# Mutating a minibinder against a bacterial SH3 domain-containing protein

The target is an SH3 domain-containing protein from Pseudomonadota.

Target sequence: MADPQNRERFELRRQSDALVYVFVRRARPDGTVGYQRQDQDLWIEHRPDWGWVAWDPESGSCTGRPWNVLPADQGDHPPEGDWVSRKGAKSYVYRLVYVS

Starting binder sequence: MRRRERRERRRRLRRASKKVKRVLKKAKKEIKRLKKEGKLTPEVLRKIRRKALRKVRKIVEEEEVGGGLISQVAFYFDAIYESNFQ

This is the structural model for those sequences.
Amino acid sequence: MADPQNRERFELRRQSDALVYVFVRRARPDGTVGYQRQDQDLWIEHRPDWGWVAWDPESGSCTGRPWNVLPADQGDHPPEGDWVSRKGAKSYVYRLVYVS
Amino acid sequence: MRRRERRERRRRLRRASKKVKRVLKKAKKEIKRLKKEGKLTPEVLRKIRRKALRKVRKIVEEEEVGGGLISQVAFYFDAIYESNFQ
């Protein structure tokens, strides 16, 4: 009996409070696969040399990424564990956890 | 991008990543020691960050890889600042 880990959705659980965002695996218009936040048009996507990142196309910058997993070590899915986001002068730490 | 060029870029990224891991390991050890001694301040952390980023920028330049590793290291230090100084 196989019990493979499901990678279709994950939560980003903010560590400073109880906030949780849900991301769902989806095809992007450019033919690549990413994870879209369920409540907004925000994505975690794989970018060459950057790895899996939250990317703001308006500013052309990374707004979130794994804290301690370098791009080369990340593989084909956003890694579980700590992620860091940046919003203005503030940074937030989240725990990324795949959920059913 | 041509397949040969893509393979070469991946190899450079892996080499750069190994060097960056060593830079981060040393910084992490220094930060841990300073916390234990009660000597970690925002100014001290900024100095450690600056030294680490200078080394990482040199690595990225030498290995001809993009700015993703520089961003990674910057975010690492942002998390440490937030965890210690809010």

Every complex described here is a computed model, so the binding outcomes are predictions rather than measurements.

## 1. What does an acid do at position 71?

S71D, in the binder's third helix, scores about level with the starting design, which remains the parent. Ser71 rests against the target's Trp50 and hydrogen-bonds to its Arg65. Aspartate keeps the packing and forms salt bridges with target Arg65 and Arg86, but the cost of stripping water from a charge may cancel the gain.

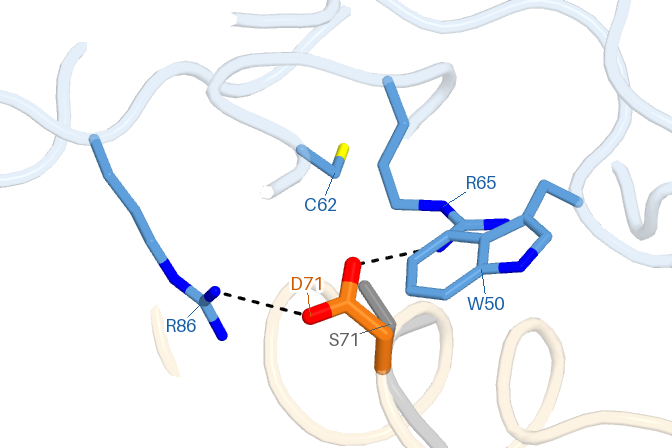
S71D, with the old side chain in gray, the new one in orange, and target Trp50, Cys62, Arg65 and Arg86 in blue. Dashes in these pictures mark polar contacts in a single prediction; the discussion ignores those that don't recur across predictions.

## 2. How does asparagine fare at position 68?

The calculation strongly disfavors G68N. In the parent, the backbone of this third-helix glycine hydrogen-bonds to target Arg65, whereas the mutant cannot be placed reliably. With the backbone so near the target, there may be no room for a side chain.

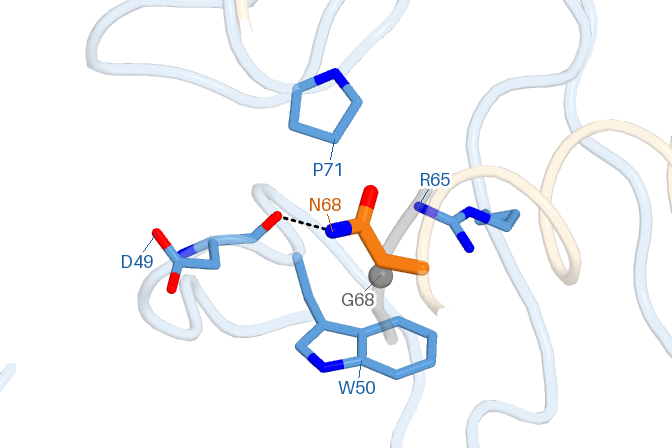
G68N with target Asp49, Trp50, Arg65 and Pro71.

## 3. What happens when Phe75 becomes isoleucine?

F75I scores far below the parent. From the third helix, Phe75 lies against the target stretches Cys62 to Arg65 and Val84 to Arg86. The mutant gives no dependable complex, suggesting that a smaller, branched hydrophobe cannot cover this strand surface as a flat ring does.

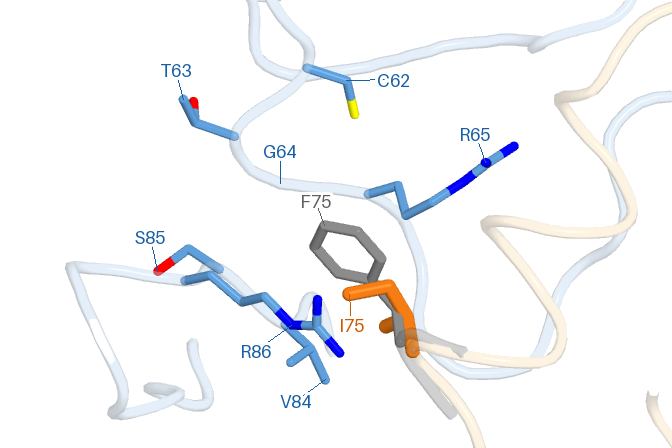
F75I among target Cys62 to Arg65 and Val84 to Arg86.

## 4. What does aspartate do in place of Gly67?

G67D is neither favored nor disfavored, so glycine stays. Either residue, early in the third helix, only grazes target Trp50, which probably leaves little to gain or lose.

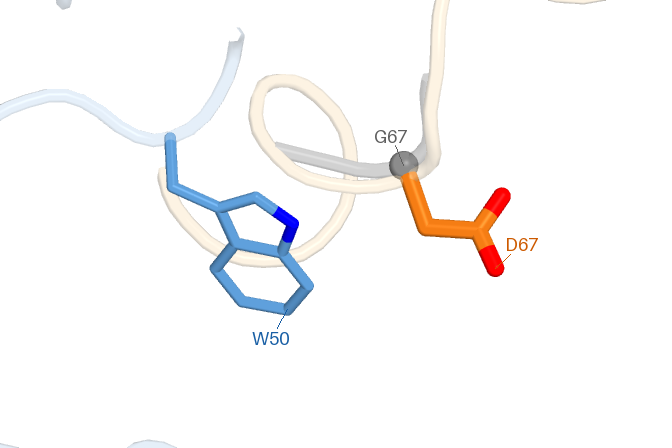
G67D near target Trp50.

## 5. How does a ring fare at position 71?

S71Y is heavily disfavored. Serine fits against target Trp50 while hydrogen-bonding to Arg65, but the tyrosine design has no convincing placement. Since the compact aspartate is tolerated, bulk is the likely problem.

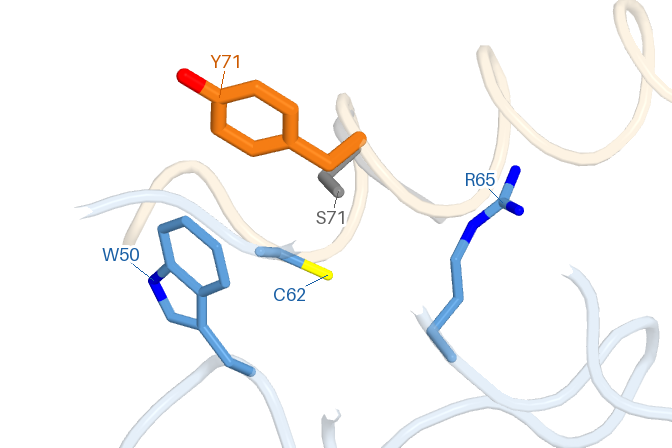
S71Y beside target Trp50, Cys62 and Arg65.

## 6. What if Arg9 becomes tryptophan?

R9W scores below the parent. Arg9, in the first helix, leans on Asp49 in a target loop. A rigid indole may suit that acidic spot less than a flexible arginine, though the mutant's position is too uncertain to show it.

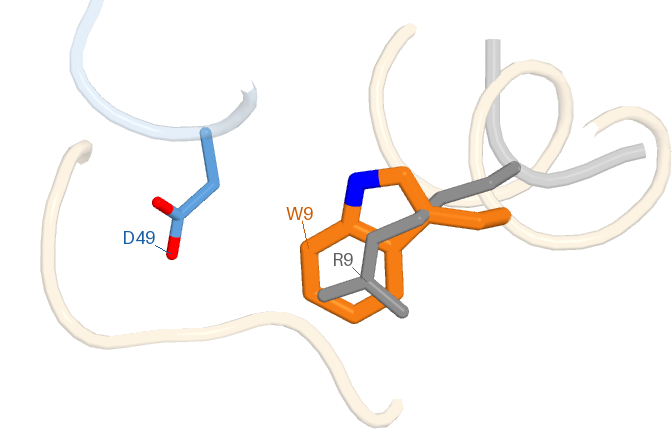
R9W next to target Asp49.

## 7. What comes of trimming Lys28?

K28A scores above the parent and is carried forward. This first-helix lysine only brushes target Asn68, and alanine makes no lasting contact. The binder's Gly68 also loses its backbone hydrogen bond to target Arg65. These contacts do not explain the gain, although alanine's preference for helices may contribute.

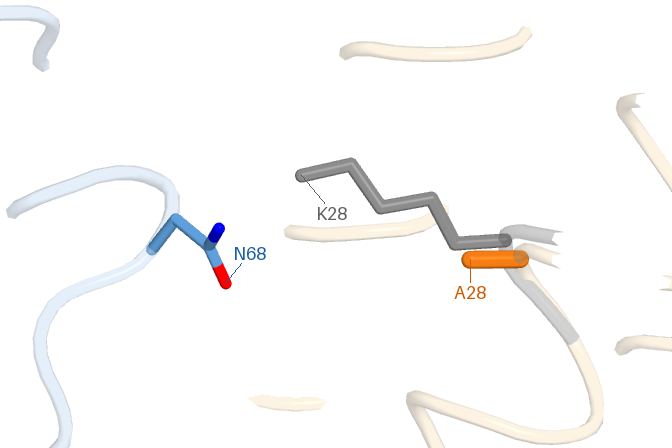
K28A near target Asn68.

## 8. How does alanine fare at position 9?

R9A scores about the same as the new parent and is not kept. In this parent, Arg9 both touches target Asp49 and forms a salt bridge with it, while alanine has no stable contact. The ion pair seems to add little, as is common where water competes for charges.

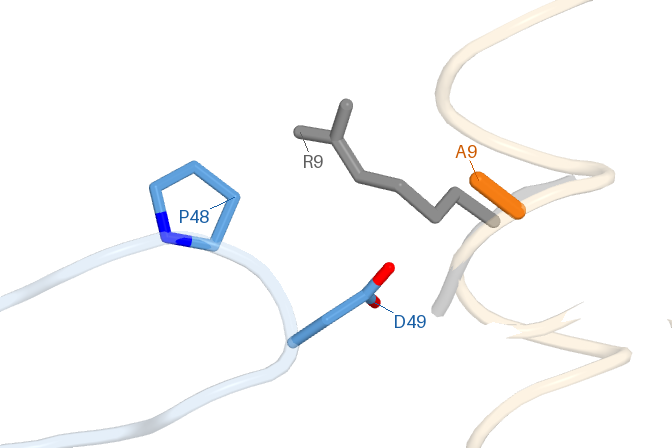
R9A with target Pro48 and Asp49.

## 9. What happens when Leu69 is shortened?

The calculation disfavors L69V. Leu69, in the third helix, nestles against the target's Leu70 and Pro71. Valine loses both and merely skims target Asp49, so it probably lacks the reach for this hydrophobic patch. Binder Gly68 regains its hydrogen bond to target Arg65 without rescuing the design.

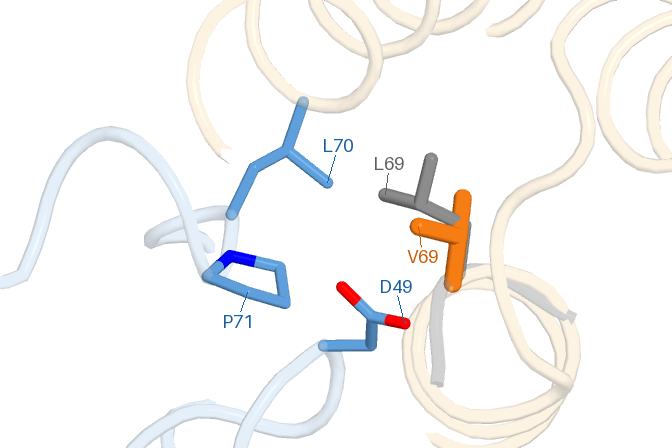
L69V with target Asp49, Leu70 and Pro71.

## 10. What does tryptophan do at position 72?

Q72W lands far below the parent. Gln72, in the third helix, lies against target Arg65 and Leu70, and hydrogen-bonds to Arg65 and the backbone of target Pro66 and Trp67. No trustworthy complex emerges for the mutant. A bulky indole presumably cannot replace an amide that both donates and accepts hydrogen bonds.

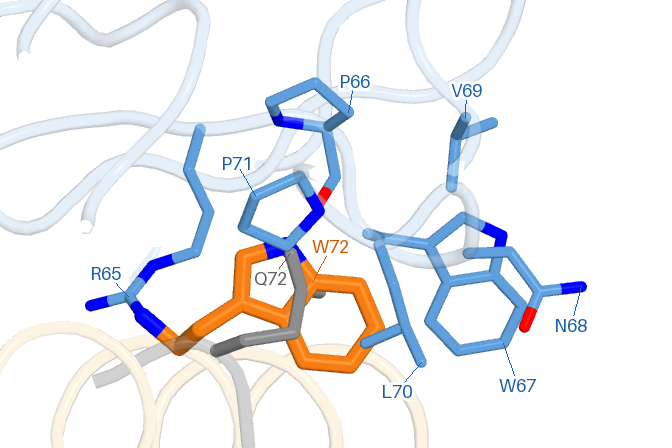
Q72W along target Arg65 to Pro71.

## 11. What if Ser17 turns hydrophobic?

S17I is strongly disfavored. Ser17, in the first helix, makes only glancing contact with target Leu70 and Ala72, and the mutant's placement is uncertain. Light contact need not mean spare room, and a branched side chain may crowd this target loop.

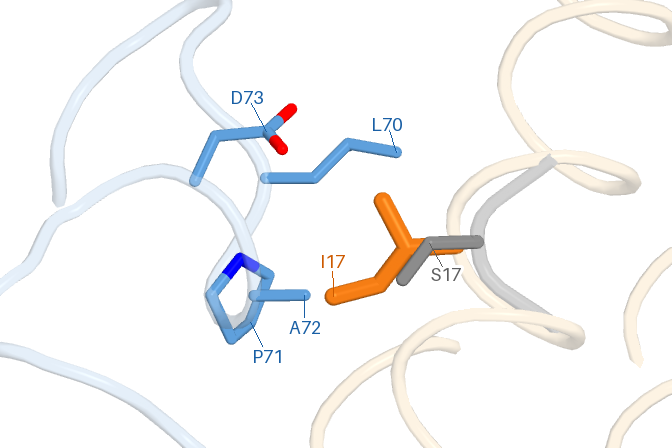
S17I laid onto the parent's pose, beside target Leu70, Pro71, Ala72 and Asp73.

## 12. How does tyrosine compare with Arg9?

R9Y scores far below the parent. Tyrosine still rests on target Asp49, trading the salt bridge for a hydrogen bond, and binder Gly68 recovers its bond to target Arg65. The contacts do not account for so large a drop. As alanine is tolerated and tryptophan is not, aromatic bulk is a likelier cause than lost charge.

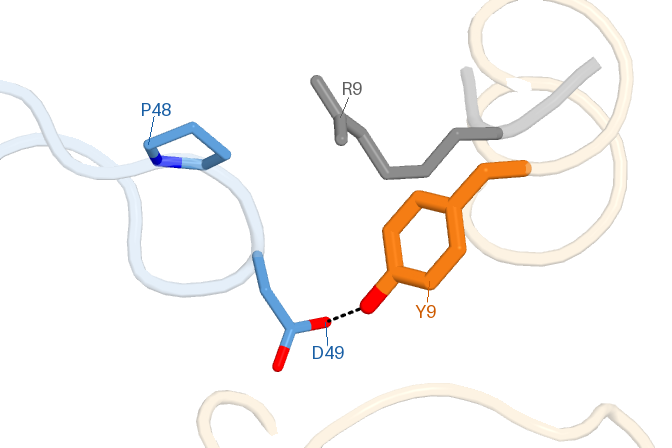
R9Y beside target Pro48 and Asp49.

## 13. What does glutamate do in place of Leu13?

L13E is disfavored. The first-helix leucine sits against target Ala72, while glutamate gives up that contact and brings its negative charge near target Asp49. Binder Arg9 also stops packing against Asp49. Repulsion and lost hydrophobic contact could both contribute.

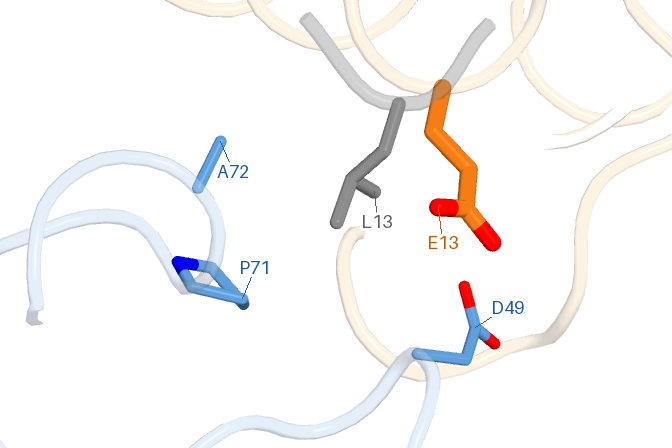
L13E with target Asp49, Pro71 and Ala72.

## 14. What happens when Gly66 becomes arginine?

The calculation heavily disfavors G66R. Gly66, in the loop before the third helix, hydrogen-bonds through its backbone to target Asp49. Arginine hardly meets that residue despite its opposite charge, though the bond from binder Gly68 to target Arg65 reappears. The loop may need a backbone shape that glycine adopts more easily.

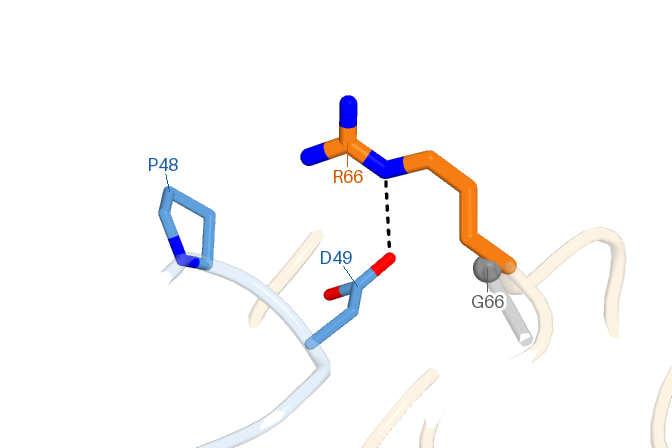
G66R near target Pro48 and Asp49.

## 15. How does isoleucine compare with Leu69?

L69I scores far below the parent. Isoleucine keeps the contact with target Pro71 but loses the one with Leu70, while binder Gly68 again bonds to target Arg65. Like valine, isoleucine branches next to the backbone, which may suit both the helix and the patch poorly. The contacts leave unclear why it falls further than valine.

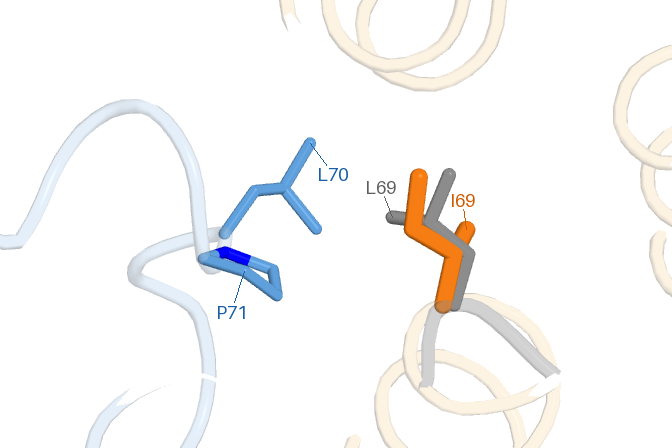
L69I against target Leu70 and Pro71.

## 16. What does a hydroxyl do at position 74?

A74S is favored and joins K28A in the parent. Ala74, in the third helix, scarcely reaches target Arg86, whereas serine hydrogen-bonds to it. The hydroxyl probably helps by giving the arginine a polar partner with little added bulk.

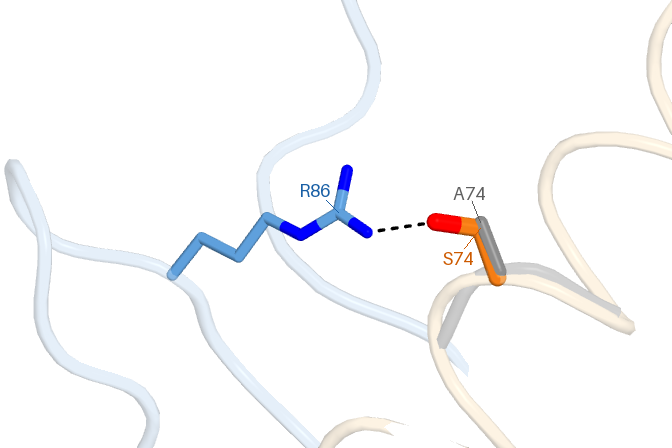
A74S beside target Arg86.

## 17. How does Asp71 fare alongside Ser74?

On the updated parent, S71D again scores about level, and Ser71 stays. Aspartate keeps the contact with target Trp50 and replaces the hydrogen bond with salt bridges to target Arg65 and Arg86. As before, charge pairing appears to be worth no more than serine's neutral bond.

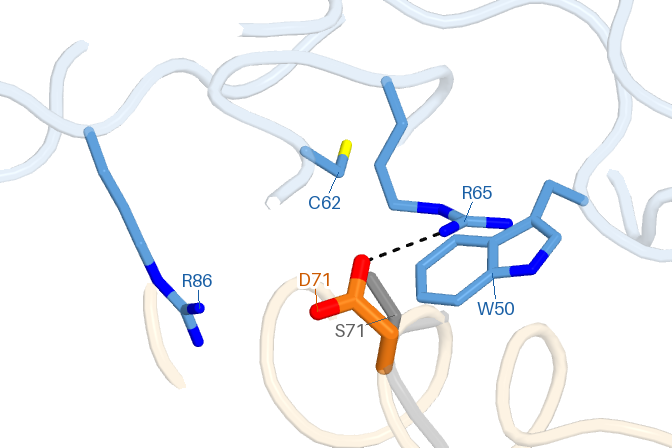
S71D in the updated parent, with target Trp50, Cys62, Arg65 and Arg86.

## 18. What if Gln72 becomes aspartate?

Q72D is strongly disfavored. An acid could in principle pair with target Arg65, but the design finds no reliable placement. Aspartate is shorter than glutamine and lacks its side-chain donor, so like tryptophan it probably cannot reproduce the bonds to the backbone of target Pro66 and Trp67.

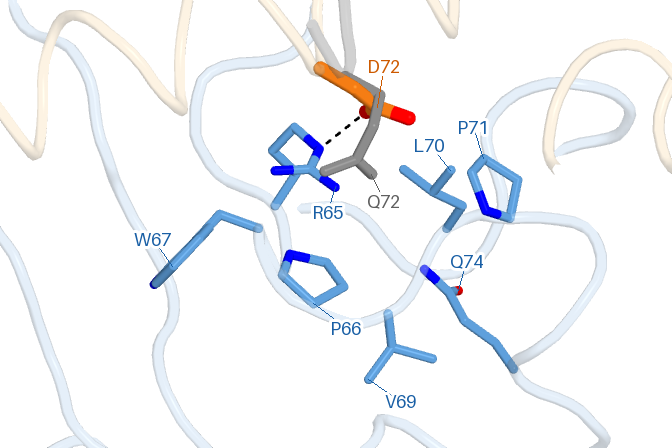
Q72D with target residues including Arg65, Pro66, Trp67 and Leu70.

## 19. What does lysine do at position 83?

S83K scores above the parent and is kept. Ser83, late in the third helix, has no persistent contact, while lysine lies along target Trp67 and forms a salt bridge with target Asp82. Its long hydrocarbon stem and charged tip seem well matched to that pair. Binder Ile80 also gains contact with target Trp67, and binder Glu82 with target Val93, although binder Tyr76 loses its backbone hydrogen bond to Trp67.

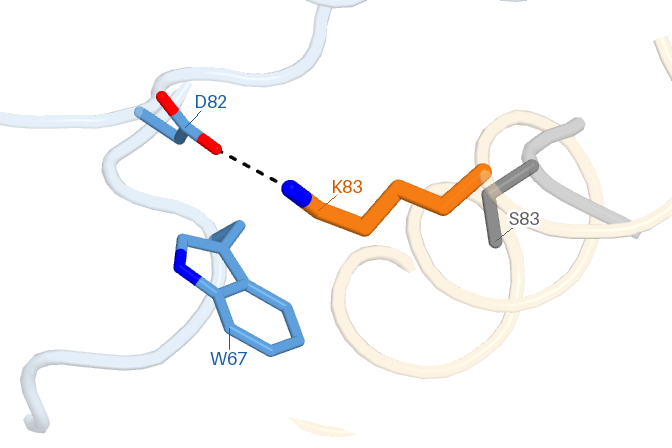
S83K with target Trp67 and Asp82.

## What does this target want from a binder?

The best design carries K28A, A74S and S83K. It scores far above the starting design, and its interface is modeled with confidence.

Final binder sequence: MRRRERRERRRRLRRASKKVKRVLKKAAKEIKRLKKEGKLTPEVLRKIRRKALRKVRKIVEEEEVGGGLISQVSFYFDAIYEKNFQ

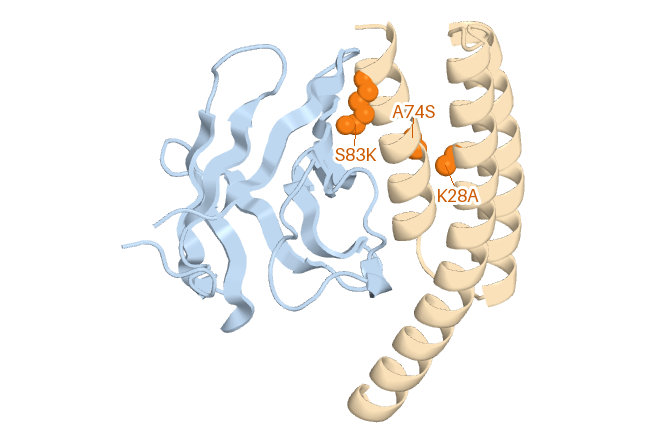
The whole final complex, with the target in pale blue, the binder in pale orange and the side chains changed by K28A, A74S and S83K as orange spheres.

The predictions favor an interface built on the binder's third helix. At its center are a flat phenylalanine at 75 covering the target's strands, a glutamine at 72 bonding to target Arg65 and the nearby backbone, and a leucine at 69 against target Pro71. Every replacement tried at these positions is disfavored, including the conservative ones.

Around that core, the calculation favors a compact residue at 71, a serine at 74 for target Arg86, and a lysine at 83 for target Trp67 and Asp82. It also prefers glycine at 66 and 68 and, in the first helix, leucine at 13, serine at 17 and alanine at 28.

The predictions argue against aromatic rings at binder positions 9 and 71, branched bulk at 17, and an acid at 13 near target Asp49. Salt bridges alone are a weak guide, since adding them at 71 or removing one at 9 leaves predicted binding about the same.